# Reading a minibinder interface on Deinococcus single-stranded DNA-binding protein

The target is single-stranded DNA-binding protein from Deinococcus.

Target sequence: MRGSISGHVARIQVQSDRNLTVVSLTGLTGNGQDDEHPFIQNIRFEGPRQKLLEGLAVGDCAFVEVLFTYAQWKTDAGEERSQNFMFGQTLYRTAPEQVIQKDGYVCPLHCVNEIRLRVRLVKDPSFKVQRGKRLCEARVACSDQGESHFYNLTAWHDLADALAKGQKGDTLMVTVKARKEKWTDLKGEHWRDHIEVRSLCRSPKSLQQGRLAQAGD

Starting binder: GPLTDVETEFALDDLDDSGDPDVAEQASADVVIARAEADGQPDLAARVRELEKRLPPIEDAYAVLSMLRTLARRGQFAELKQILDQALEENP

Every structure and outcome here reflects a computed view of the interface, not a laboratory measurement.

## Helix 4 and the binder's periphery

Q: What happens when the binder takes p.Thr4Ser and p.Thr70Val? Thr4 has no stable contact, while Thr70, in helix 4, rests against target Val112.

A: Predicted affinity rises, and this design becomes the running best. Ser4 stays free and Val70 still meets target Val112, though binder Arg74 loses its salt bridge to target Glu114. Trading a hydroxyl for a methyl may suit that nonpolar neighbour, but neither substitution is tested alone.

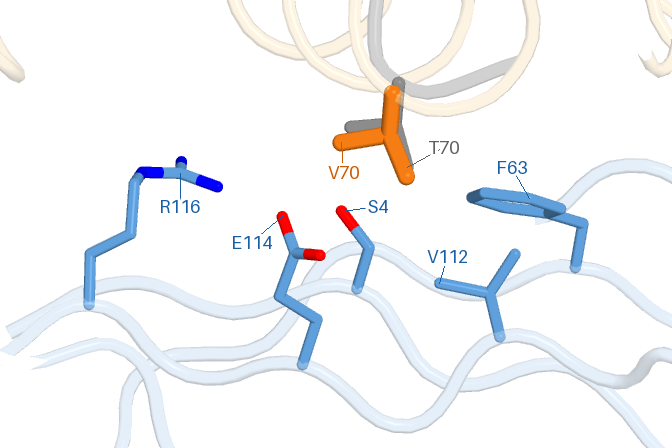
The p.Thr70Val site near target Phe63, Val112 and Glu114, with the old side chain gray, the new one orange and target residues blue. In every panel, a dashed line is a polar contact in that particular model; the text counts only contacts that most of the models share.

Q: What do p.Asp17Glu, p.Asp20Asn and p.Ala36Leu do? Asp17 (helix 1) and Asp20 (a loop) graze target Arg118; Ala36 (helix 2) has no regular partner.

A: The design is expected to be a stronger binder, so all three carry forward. No new side chain holds a contact. The pose shifts, parting binder Glu59 from target Arg2 and breaking binder Ser66's hydrogen bonds to target Glu65 and Arg116. These contacts do not explain the gain.

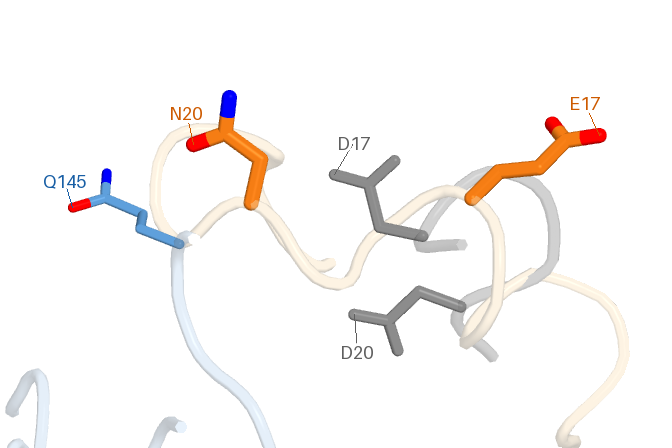
The p.Asp17Glu and p.Asp20Asn sites with target Gln145, the old binder overlaid on the new pose.

Q: How about p.Glu9Asp, p.Asn20Gln, p.Ser66Thr and p.Glu89Ala? Of the old residues, only Ser66 in helix 4 reaches the target, brushing its Glu65.

A: Predicted affinity rises, giving a new running best. The pose moves and Thr66 settles against target Glu65, while the other three stay unengaged. Threonine's extra methyl may improve the fit, though its share is unknown.

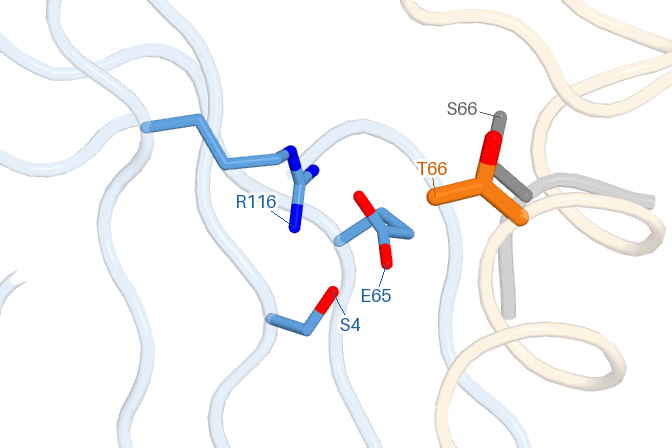
The p.Ser66Thr site with target Ser4, Glu65 and Arg116.

## Contacts along helices 1 and 4

Q: What follows from p.Gly1Ala, p.Ala11Leu, p.Leu12Ala and p.Leu15Tyr? The first three positions lack lasting contacts; Leu15, in helix 1, skims target Arg120 and Ala141 to Ser143.

A: Predicted affinity falls sharply, and the running best stands. The binder cannot be placed reliably, so new contacts are unknown. Larger side chains at 11 and 15 might crowd helix 1.

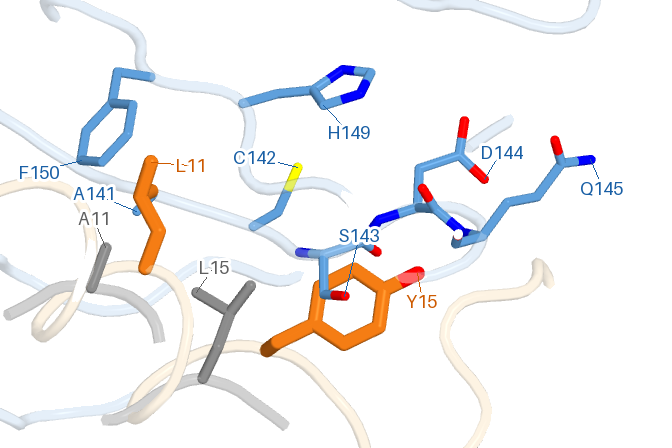
Substitutions p.Leu15Tyr and p.Ala11Leu on the earlier pose, near target Ala141, Cys142, Ser143 and Phe150.

Q: How do p.Glu17Asp, p.Asp60Glu and p.Val70Thr fare? Glu17 grazes target Ser143, Asp60 in helix 4 forms a salt bridge with target Arg49, and Val70 meets target Val112.

A: This is expected to be a much weaker binder and is dropped. Its pose is uncertain. Charges are unchanged, so side-chain length or the hydroxyl restored at 70 may matter.

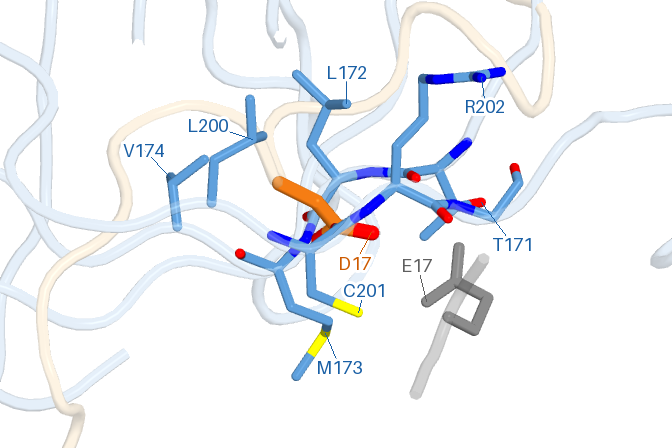
Substitution p.Glu17Asp on the earlier pose, with target Met173, Val174 and Cys201.

Q: What about p.Phe10Tyr, p.Leu15Phe, p.Val64Ile and p.Leu71Met? Phe10 lies against target Val122 and Lys168, and Leu15 has its light contacts. In helix 4, Val64 meets target Tyr92 and Leu71 meets target Phe63.

A: Predicted affinity falls far below the running best, and no dependable pose emerges. The chemistry changes little, which suggests that shape matters at one or more sites.

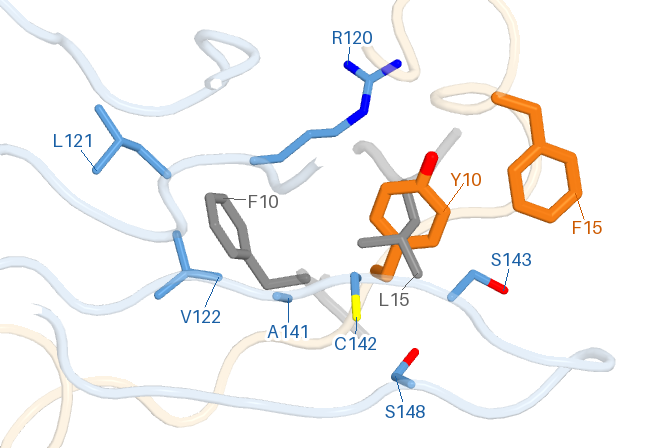
Substitutions p.Phe10Tyr and p.Leu15Phe on the earlier pose, near target Arg120, Val122 and Cys142.

Q: Where do p.Leu15Glu, p.Gln76Asn and p.Gln86Lys lead? Leu15 sits lightly around target Cys142. Loop residue Gln76 hydrogen-bonds to the backbone of target His110; Gln86, in helix 5, does likewise with target Arg93 and leans on target Tyr92.

A: A far weaker binder is expected, with no clear placement, and the design is discarded. Asparagine may be too short to reach the backbone, and lysine cannot reproduce glutamine's amide.

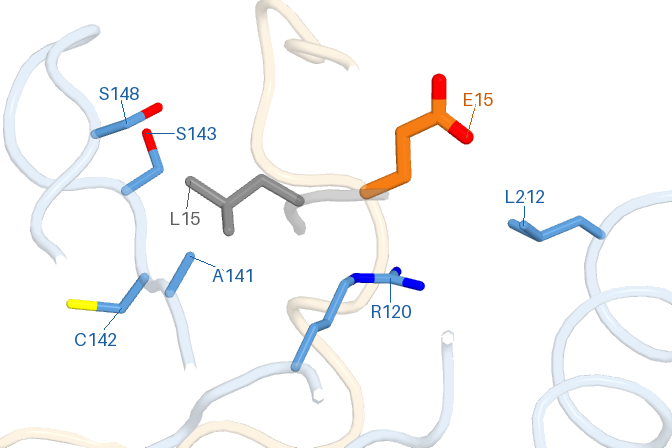
Substitution p.Leu15Glu on the earlier pose, near target Arg120, Cys142 and Ser143.

Q: What comes of p.Asp60Glu with p.Ala63Asn? Asp60 pairs with target Arg49, and Ala63, one helical turn along, tucks against target Glu65 and Thr90.

A: Predicted affinity falls steeply, so neither stays. The pose is unresolved. Asparagine may overfill alanine's space, but Glu60 could also be responsible.

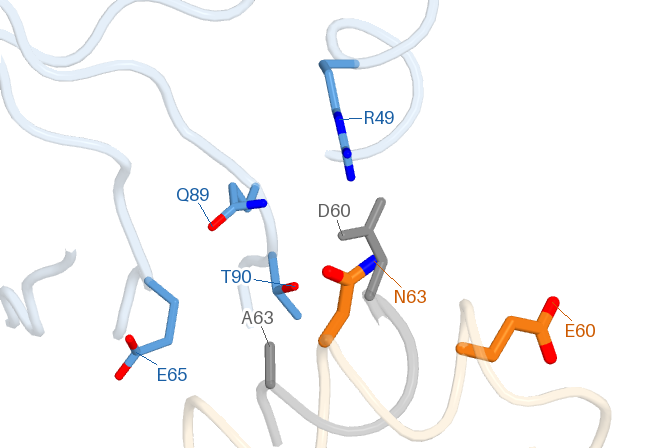
Substitutions p.Ala63Asn and p.Asp60Glu on the earlier pose, with target Arg49, Glu65 and Thr90.

Q: And p.Glu17Asp, p.Asp60Glu and p.Thr66Ser? The old residues respectively brush Ser143, pair with Arg49 and press on Glu65 of the target.

A: The design is expected to be a much weaker binder than the running best. In a shifted pose, Asp17 makes a backbone-to-backbone hydrogen bond with target Ser143, Glu60 keeps the salt bridge, and Ser66 hydrogen-bonds to target Glu65. These reasonable-looking contacts leave the loss unexplained.

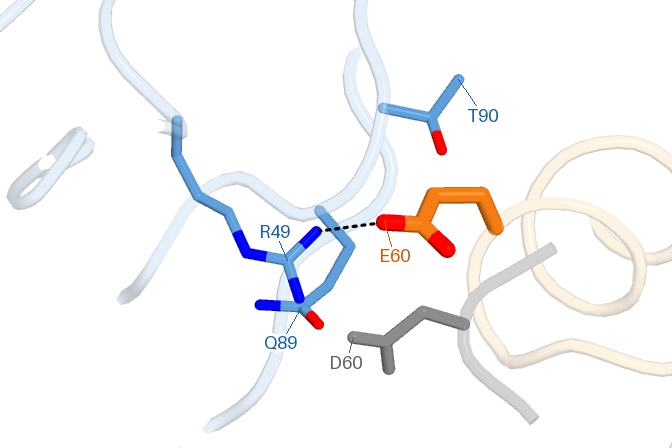
The p.Asp60Glu site with target Arg49, Gln89 and Thr90.

## Around target Phe63 and Tyr92

Q: What do p.Pro2Tyr, p.Asp16Tyr, p.Glu79Lys and p.Glu90Asn bring? Pro2 grazes target Gln72 and Glu80, and Asp16 grazes target Ser143. In helix 5, Glu79 rests on target Thr94 and Glu90 hydrogen-bonds to target Tyr92.

A: Predicted affinity falls heavily, and the running best is unchanged. No trustworthy pose results. The shorter Asn90 may miss the tyrosine, though the charge reversal or added rings could also hurt.

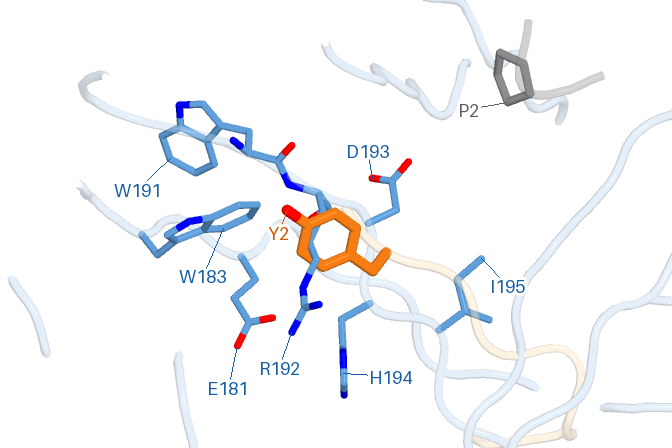
Substitution p.Pro2Tyr on the earlier pose, with target Trp183, Trp191 and His194.

Q: How does the binder respond to p.Arg69Met, p.Leu71Met, p.Ile83Glu and p.Glu90Asp? Arg69 sits near the similarly charged target Arg116. Leu71 touches target Phe63, Ile83 in helix 5 covers target Phe63, Tyr92 and Thr94, and Glu90 bonds to target Tyr92.

A: It is expected to be a far weaker binder and is set aside, its placement unclear. Burying a charge at 83 plausibly outweighs any relief from removing the repulsion at 69.

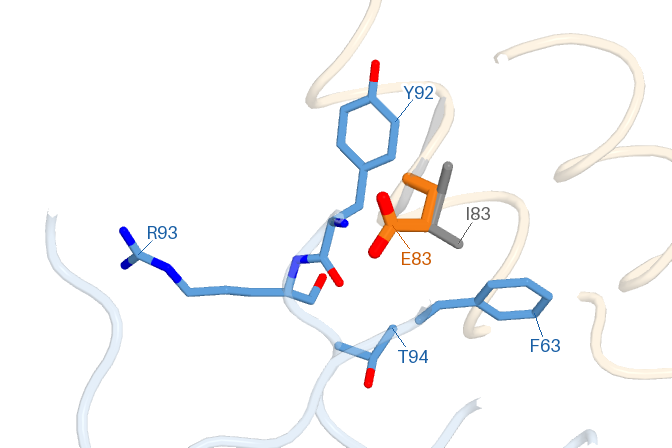
Substitution p.Ile83Glu on the earlier pose, against target Phe63, Tyr92 and Thr94.

Q: What about p.Asp22Asn with p.Met67Ser? Asp22, in helix 2, has no consistent partner; Met67, in helix 4, spans target Phe63, Val64, Glu65, Thr90 and Tyr92.

A: Predicted affinity falls a long way, and the pair is dropped. There is no reliable pose, but a small polar serine would probably leave methionine's space unfilled.

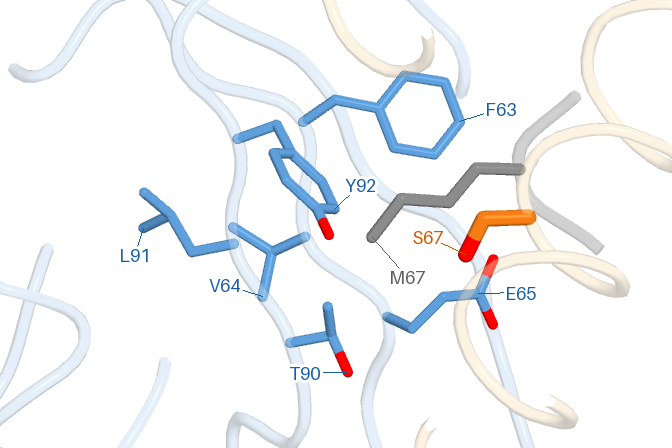
Substitution p.Met67Ser on the earlier pose, with target Phe63, Glu65, Thr90 and Tyr92.

## Helix 1, its loop and the facing helices

Q: What results from p.Val6Thr and p.Asp60Glu? Val6, in helix 1, holds no contact in the running best, while Asp60 bridges to target Arg49.

A: A much weaker binder is expected, without a settled pose, so neither carries forward. Every design containing Glu60 fares poorly, suggesting that its extra length is unwelcome even when the bridge survives. It is never tested alone, however.

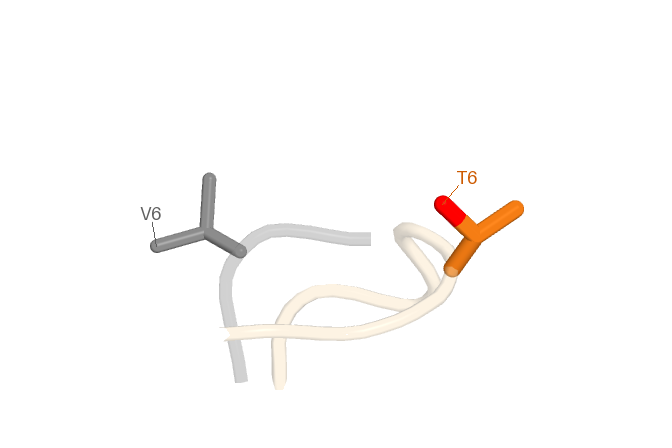
Substitution p.Val6Thr on the earlier pose, with no target residue close enough to draw.

Q: How do p.Leu15Ile, p.Gln20Tyr, p.Val70Leu and p.Ile83Pro perform? Leu15 skims the target and Gln20 is unengaged. Val70 meets target Val112, and Ile83 covers target Phe63, Tyr92 and Thr94.

A: Predicted affinity falls greatly, leaving the running best in place. The binder has no convincing position. Proline may disrupt helix 5, and leucine may be too large at 70.

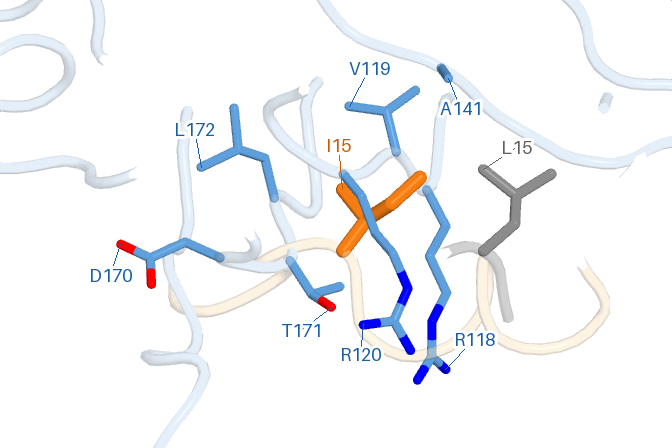
Substitution p.Leu15Ile on the earlier pose, near target Arg118, Val119 and Arg120.

Q: What happens with p.Gln20Asp and p.Glu90Gln? Gln20 lacks a regular contact, and Glu90 hydrogen-bonds to target Tyr92.

A: The design is expected to be a far weaker binder and is not kept. Its pose is doubtful. Designs with asparagine, aspartate or glutamine at 90 all lose, so both reach and charge may count, although each carries other substitutions.

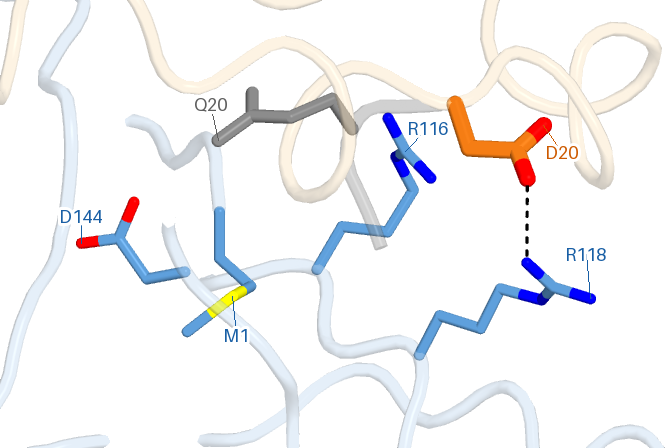
The p.Gln20Asp site with target Met1, Arg116, Arg118 and Asp144.

Q: What do p.Ala11Val and p.Glu25Arg do? Ala11, in helix 1, has no lasting contact; Glu25, in helix 2, grazes target Arg116.

A: Predicted affinity rises sharply, and the design becomes the running best. Neither new residue holds a contact, but the pose shifts: binder Asp9 now meets target Arg116, and binder Phe10 lies against target Arg116 and Leu117. The benefit seems indirect, perhaps through reseating helix 1, and cannot be assigned to either substitution.

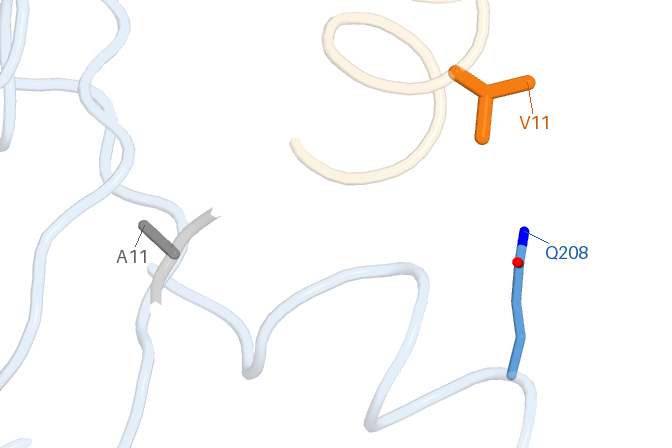
The p.Ala11Val site with target Gln208, the old binder overlaid on the new pose.

## The interface as a whole

That design is the overall best and is expected to be a much stronger binder than the start. It carries p.Thr4Ser, p.Glu9Asp, p.Ala11Val, p.Asp17Glu, p.Asp20Gln, p.Glu25Arg, p.Ala36Leu, p.Ser66Thr, p.Thr70Val and p.Glu89Ala.

Final binder: GPLSDVETDFVLDDLDESGQPDVARQASADVVIARLEADGQPDLAARVRELEKRLPPIEDAYAVLTMLRVLARRGQFAELKQILDQALAENP

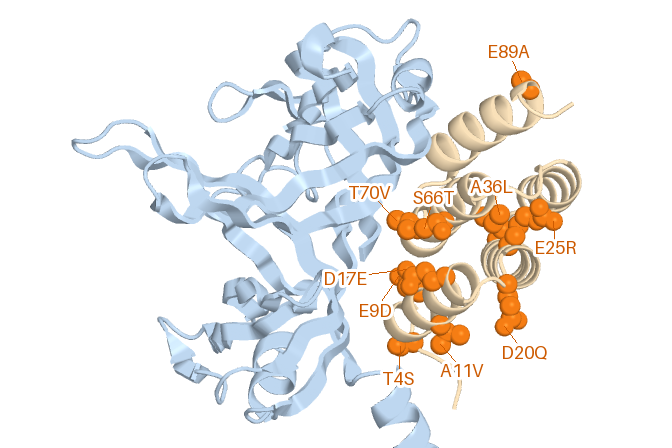
The final complex, with the target pale blue, the binder pale orange and side chains that differ from the start as orange spheres.

The predictions favor a nonpolar centre: binder Val64, Met67, Leu71 and Ile83 over target Phe63 and Tyr92, valine at 70 against target Val112, and compact Ala63 and Thr66 beside target Glu65.

Around it, they favor polar side chains with the appropriate reach. Binder Glu90 bonds to target Tyr92, while binder Arg74, Gln76, Gln82 and Gln86 bond to the target's backbone. Binder Glu59 and Asp60 pair with target Arg49, and binder Arg73 and Arg74 with target Glu114. On helix 1, acids at 13, 14, 16 and 17 face target Arg2, Arg116 and Arg118, and Phe10's ring lies across target residues 116 to 118, Met173 and Val174.

Because substitutions always come in groups, the cautions are inferences. The predictions favor avoiding a small polar residue at binder position 67, charge or proline at 83, a longer acid at 60, and replacements for Glu90.